# Mutating a minibinder against the co-chaperone HscB

A leucine on a helix of the target, flanked by hydrophobic side chains and a glutamate, lay at the centre of the binding site. The target was the Fe-S protein assembly co-chaperone HscB from Spirabiliibacterium, and the binder was a 78-residue miniprotein. No design was made or assayed; all structures and binding effects were computed.

Target sequence: MQNPFELFELPLTFKLDLNALNARYLALQKAHHPDNFATASKTDQLNAVQRTADINEAYHTLKSPLLRAQALLQWAGGDTWDGEQTVHDSDFLLSQLSLREQLMEVEQSRDETALCALRDENDKIYVEALRELESAVDQRHWSEAKRFINRLKFIEKFQRDVDAVEEQFYD

Starting design: GVSDERKREIVREIAREGFELLGLTDPKVFEEFVEDVAEAVKTGEVPEKYRRPRNPDEKIAAQLFRIVLLAYRQRLAQ

The predicted pose of the binder on its target:
């Protein structure tokens, strides 16, 4: 897989200029759009489709803070591997499990006010996790970056589960 | 109704989702957990290690145990 930061000519940093990312994405999409190759060889048409798919995947990677951090770990953290992660994140896991139990109760009661409160609580946890991840990446503390990447996986899963419960309330 | 085999399979499905979410990969721990939940479903009795957890790993397991039981009961309520 090509380095998405290289593809978009962006620095290997967590904080990105999203306007620059979006502008480069549009330029790459225009340049490699399959319609530009309608009279080209079948091989060139297939290559254009593949390049468009690769551009879209790389864009999705850099647009998501979680996927961006994972890419930074892969492309910027190669020589700083400390091997296996040793410290369990027990207090965070317990707090997330508590939120999930509350969400199950809210789903049963169909209490919209309680659902919004859970969303708001998880949003605060998300913002703090992003700050800690940015700091860890900026300091090249890859073990800590991996810890907060793992936290974000739980936080984003919970966001999706809240969205799913909300959909049940309206249909 | 629902056979003991079917009940255990439902518990296994729910427990696997929880173990995957938490990144828990030890198959021996998983099978012991499934058997503990399945027994609690059948008898109503909760093993002491889930009622009085003594360390952080046991606290996580106890919380997951409660969640899996709740999810199981919700699925059967349909």
């Amino acid at each position: 897989m090509q380095n998405p930061f290289e593809l978009f000519e962006l620095p290997l940093t967590f904080k990105l200029d999203l306007n620059a990312l979006n502008a480069r994405y549009l330029a790459l999409q225009k340049a490699h759009h399959p319609d530009n190759f309608a009279t080209a060889s079948k091989t060139d048409q297939l290559n254009a489709v593949q390049r468009t798919a690769d551009i879209n995947e790389a864009y999705h990677t850099l647009k998501s803070p979680l996927l961006r951090a994972q890419a930074l770990l892969q492309w910027a953290g190669g020589d700083t591997w400390d091997g296996e992660q040793t410290v369990h994140d027990s207090d965070f896991l317990l707090s997330q499990l508590s939120l999930r139990e509350q969400l199950m109760e809210v789903e049963q009661s169909r209490d919209e006010t309680a659902l919004c409160a859970l969303r708001d609580e998880n949003d605060k946890i998300y913002v703090e996790a992003l700050r800690e991840l940015e700091s860890a990446v900026d300091q090249r503390h890859w073990s800590e970056a991996k810890r907060f990447i793992n936290r974000l996986k739980f936080i984003e899963k919970f966001q999706r589960d809240v969205d799913a419960v909300e959909e049940q309330f309206y249909d | 109704g629902v056979s003991d085999e079917r009940k255990r399979e439902i518990v296994r499905e729910i427990a696997r989702e929880g173990f995957e979410l938490l990144g828990l990969t030890d198959p021996k721990v998983f099978e012991e957990f499934v058997e503990d939940v399945a027994e609690a479903v059948k008898t109503g009795e909760v093993p002491e290690k889930y009622r009085r957890p003594r360390n952080p790993d046991e606290k996580i397991a106890a919380q997951l145990f409660r969640i899996v039981l709740l999810a199981y009961r919700q699925r059967l309520a349909q």

That leucine, target Leu97, met both helix 1 and helix 3 of the binder. Helix 1 also covered target Arg100 and Phe154, while helix 3 ran along the target from Ser90 to Gln108.

## 1. Candidate I60S

I60S was predicted to strongly disfavor complex formation. Ile60, on binder helix 3, had nestled against target Ser90, Leu93 and Leu94, whereas the serine variant could not be placed reliably. A small hydroxyl side chain probably could not cover those leucines.

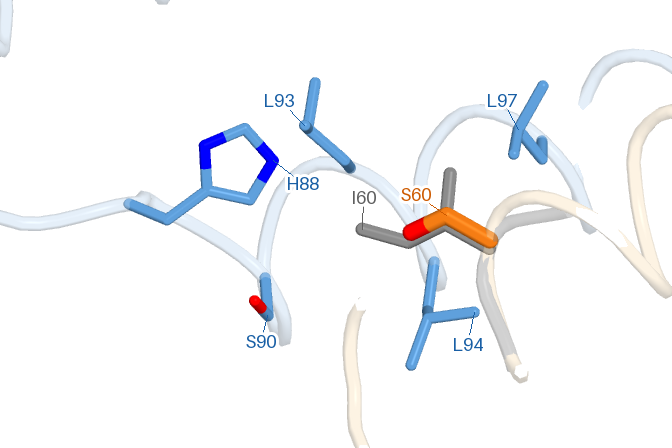
I60S overlaid on the earlier pose, with the old side chain gray, the new one orange, and target residues including Ser90, Leu93 and Leu94 blue. The close-ups each come from a single predicted structure, whose polar contacts are dashed; a bond that most other predictions lack is treated as absent in the text.

## 2. Candidate L22F

Swapped into the starting design, L22F impaired predicted binding. Leu22, on binder helix 1, had touched target Leu97 and Phe154, and phenylalanine reached Leu93 and Arg100 as well. The wider contact did not help, perhaps because the rigid ring fitted the space less comfortably.

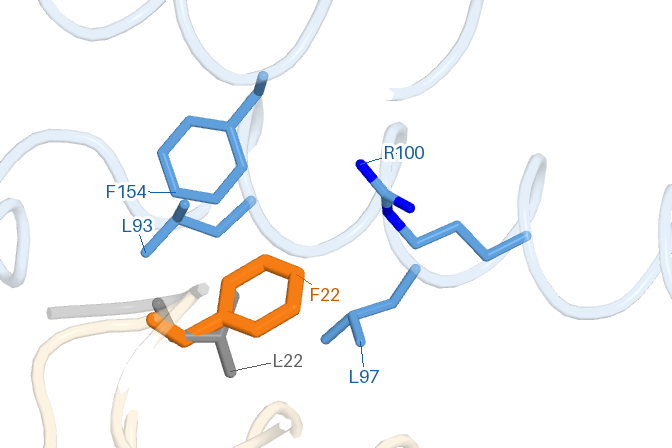
L22F with target Leu93, Leu97, Arg100 and Phe154.

## 3. Candidate A71G

As for A71G, the design ended up binding better in the model, and the mutation was carried forward. Alanine and glycine both only grazed target Met104, so direct contact did not explain the gain. Removing the methyl may have let helix 3 settle differently: in the new design, binder Ile67 also reached target Glu101 and Met104, and binder Gln74 hydrogen-bonded to the Met104 backbone.

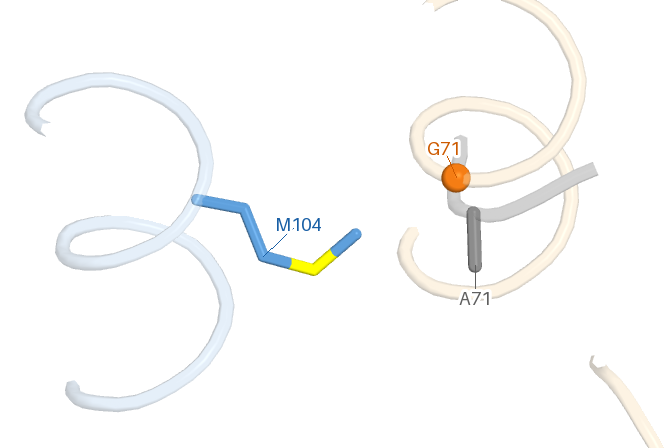
A71G beside target Met104.

## 4. Candidate R66K

R66K likely left complex formation unaffected, according to the prediction, and was not kept. Arginine and lysine on binder helix 3 both formed a salt bridge with target Glu101, suggesting that the charge mattered more than the group carrying it.

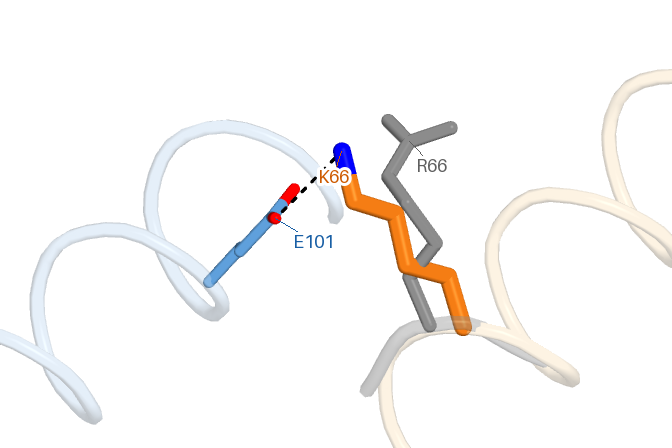
R66K beside target Glu101.

## 5. Candidate Q74I

Introduced into the best design so far, Q74I did not appreciably alter computed binding. Gln74, late in binder helix 3, had hydrogen-bonded to the backbone of target Met104 and leaned on Gln108. Isoleucine lay against both, so nonpolar contact may have offset the lost bond. Glutamine stayed.

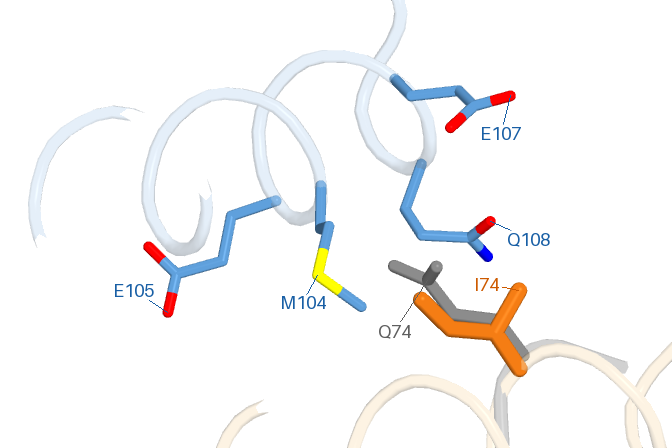
Q74I with target Met104, Glu105, Glu107 and Gln108.

## 6. Candidate I60S

As for I60S, now alongside Gly71, the design was predicted to bind far worse. Binder Ile60 had still covered target Ser90, Leu93 and Leu94, and with serine there was again no dependable binding geometry.

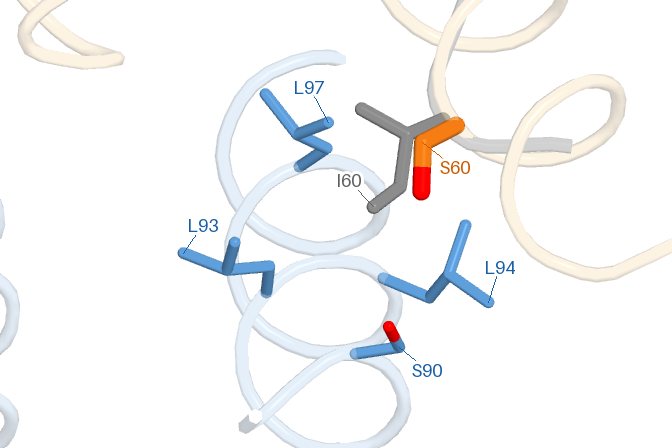
I60S overlaid on the earlier pose, with target Ser90, Leu93, Leu94 and Leu97.

## 7. Candidate G71K

G71K was expected to disfavor complex formation. Lysine pressed against target Met104, which glycine had hardly reached, but binder Gln74 lost its contact with target Gln108. Bulk at position 71 may have held this end of helix 3 away, consistent with glycine also outperforming alanine.

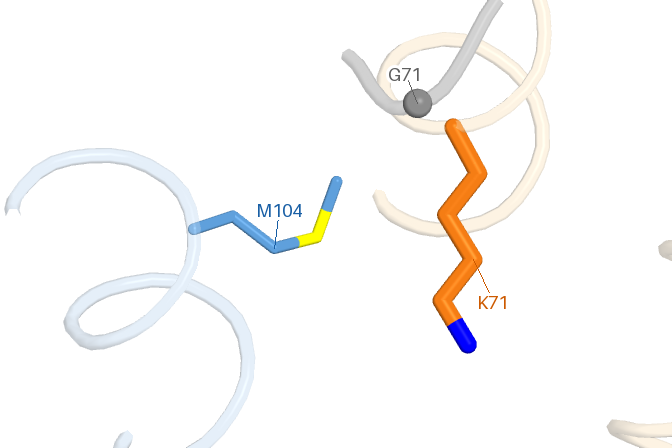
G71K beside target Met104.

## 8. Candidate Q63K

Placed in the best design so far, Q63K made little difference to predicted binding and was not retained. On binder helix 3, lysine preserved glutamine's contact with target Leu97 and replaced its hydrogen bond to Glu101 with a salt bridge. Binder Leu21 also gained contact with target Lys157. The new charge may have added little because binder Arg66 already paired with Glu101.

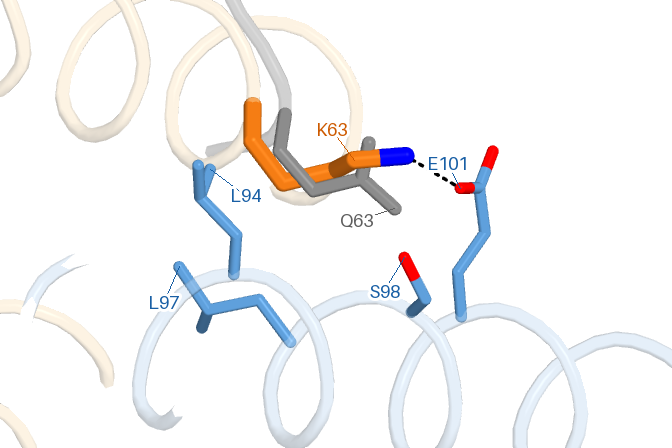
Q63K with target Leu94, Leu97, Ser98 and Glu101.

## 9. Candidate K59V

With K59V, the design ended up binding far worse in the model. Both side chains rested on target Leu94, so the contacts did not account for the drop. Valine, short and branched at its beta carbon, may have suited binder helix 3 poorly or covered the leucine less well than lysine's flexible stem.

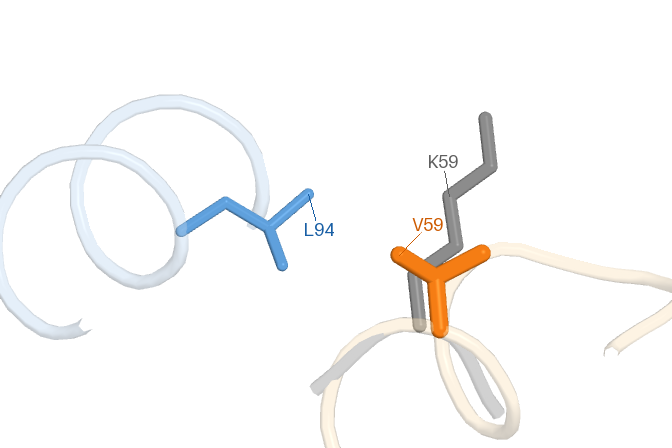
K59V beside target Leu94.

## 10. Candidate L70F

L70F was computed to heavily disfavor complex formation. Leu70, on binder helix 3, had sat against target Met104, and phenylalanine extended to Gln108 too. Binder Leu22 picked up target Leu93, but binder Gln74 lost its hydrogen bond to the Met104 backbone. Since Q74I had given up that bond harmlessly, crowding by the ring seemed the likelier cause.

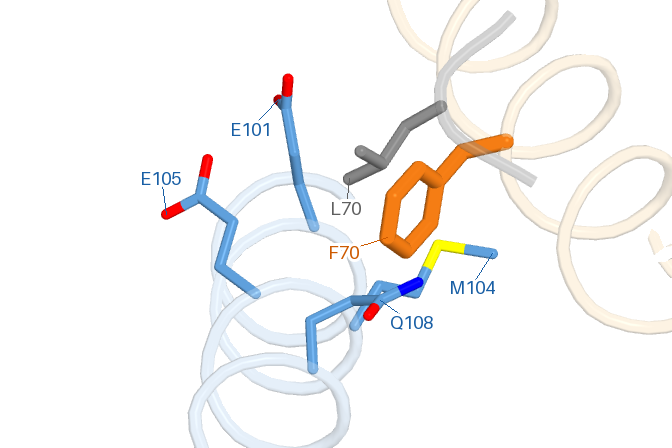
L70F with target Glu101, Met104, Glu105 and Gln108.

## 11. Candidate K59R

Swapped into the best design so far, K59R left modelled binding about the same, and lysine stayed. Arginine lay against target Leu94 as lysine had. Both have a long, flexible stem and a positive tip, and either feature could have been what valine lacked.

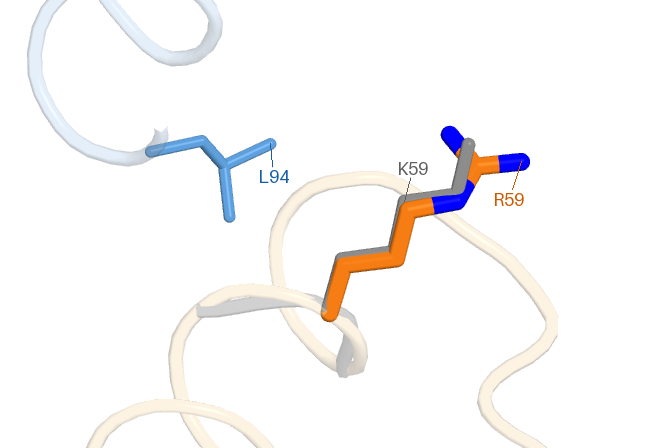
K59R beside target Leu94.

## 12. Candidate I67L

As for I67L, the design came out binding worse in the prediction. Ile67, midway along binder helix 3, had spanned target Leu97, Glu101 and Met104. Leucine kept Leu97 and Glu101 but traded Met104 for Arg100. Moving the branch point apparently steered the side chain away from a useful hydrophobic partner.

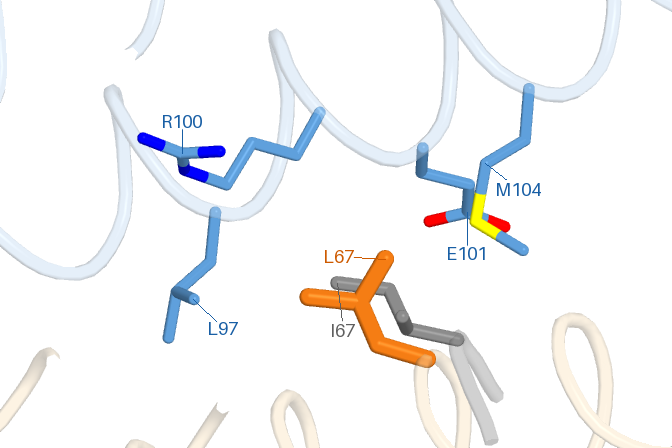
I67L with target Leu97, Arg100, Glu101 and Met104.

## 13. Candidate Q74D

Q74D was predicted to sharply disfavor complex formation. The shorter aspartate lost the backbone hydrogen bond and only skimmed target Met104 and Gln108, while binder Leu70 also came off Met104. Unlike isoleucine, it offered no compensating contact, and nearby target glutamates may have repelled its charge.

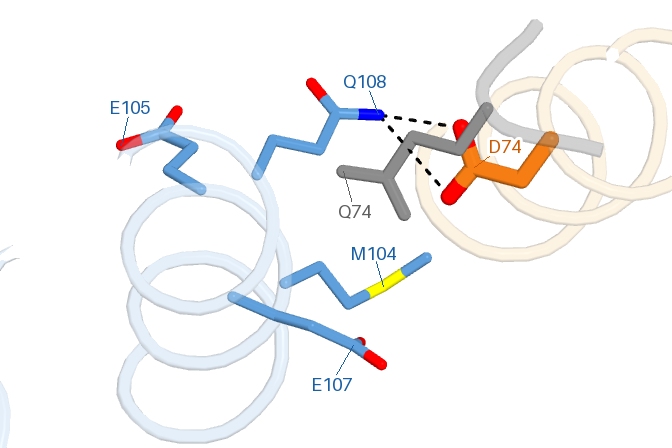
Q74D with target Met104, Glu105, Glu107 and Gln108.

## 14. Candidate L21Y

Introduced into the best design so far, L21Y boosted predicted binding and was carried forward with A71G. On binder helix 1, tyrosine retained leucine's contacts with target Arg100 and Phe154 and added Leu97, although binder Leu22 lost touch with Phe154. An aromatic ring can lie favorably against both arginine and phenylalanine, which may explain why it suited this patch.

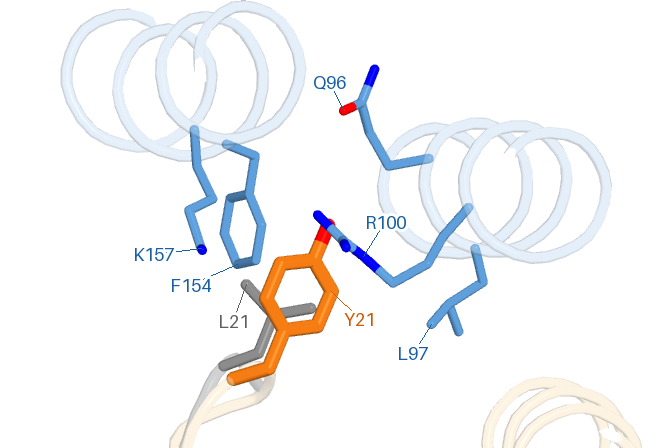
L21Y with target Gln96, Leu97, Arg100, Phe154 and Lys157.

## 15. Candidate Q63K

With Q63K added to L21Y+A71G, the design was expected to bind about as well as before. Lysine kept target Leu97, reached Ser98 and again exchanged the hydrogen bond to Glu101 for a salt bridge. The cost of partly burying a charge may have cancelled any gain, and glutamine remained.

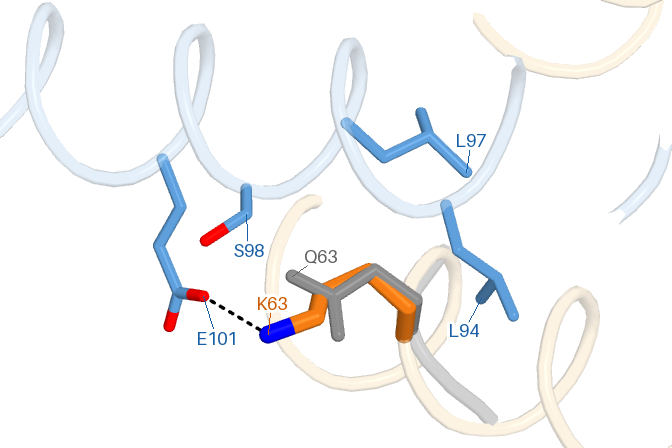
Q63K with target Leu94, Leu97, Ser98 and Glu101.

## 16. Candidate R66K

R66K, now modelled alongside Tyr21, likely left complex formation unaffected. The salt bridge to target Glu101 again survived the exchange, and the binder kept its arginine.

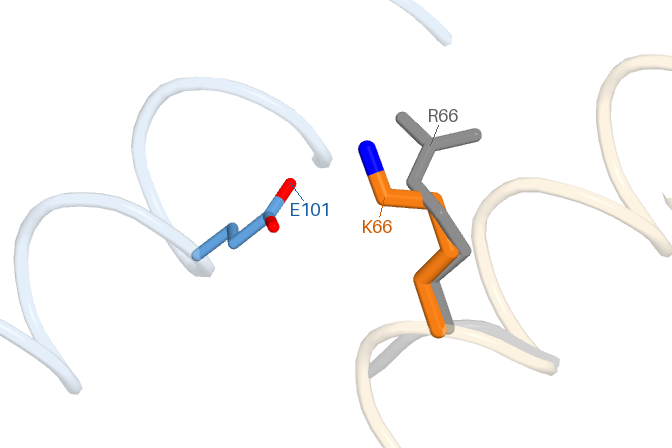
R66K beside target Glu101.

## 17. Candidate Y21I

Swapped into the best design so far, Y21I severely impaired computed binding. Isoleucine still met target Arg100 and Phe154 but, like the original leucine, fell short of Leu97. Losing the ring's reach and flat face probably contributed, and beta branching may have added a penalty in binder helix 1.

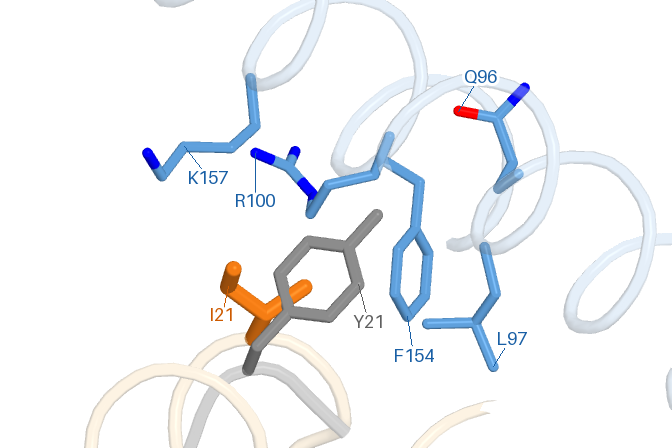
Y21I with target Gln96, Leu97, Arg100, Phe154 and Lys157.

## The final design and what the target favored

The best design overall was L21Y+A71G. It was predicted to bind far better than the starting design, and its interface was modelled with confidence.

Final sequence: GVSDERKREIVREIAREGFEYLGLTDPKVFEEFVEDVAEAVKTGEVPEKYRRPRNPDEKIAAQLFRIVLLGYRQRLAQ

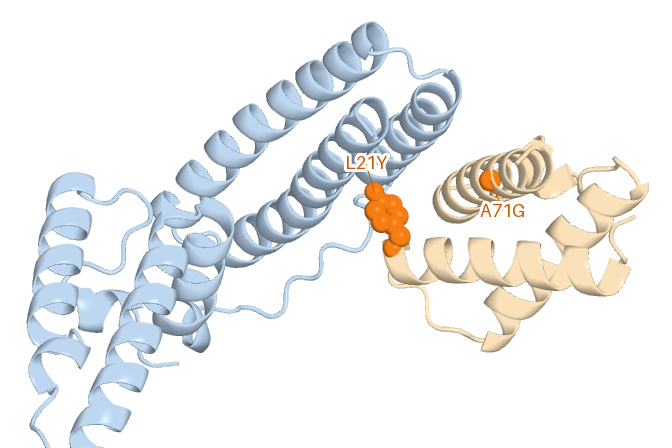
The final complex, with the target pale blue, the binder pale orange and the mutated positions, L21Y+A71G, as orange spheres.

The predictions favored closely fitted hydrophobic cover of the target's Leu93, Leu94, Leu97, Met104 and Phe154. On binder helix 1, that meant an aromatic tyrosine at position 21 beside a leucine at 22. On helix 3, it meant isoleucines at 60 and 67, leucine at 70, and glycine at 71 next to target Met104.

The binder's polar positions allowed more choice. Lysine or arginine served at 59 over target Leu94, and at 66 opposite target Glu101. Position 63 accepted glutamine or lysine, both able to lie along target Leu97 while engaging Glu101, and position 74 accepted glutamine or isoleucine.

The predictions argued against a small polar residue at binder position 60, beta-branched replacements at 21 and 59, phenylalanine at 22 or 70, leucine at 67, lysine at 71 and aspartate at 74. Touching more of the target was not enough to improve predicted binding; the shape of each side chain appeared to matter more.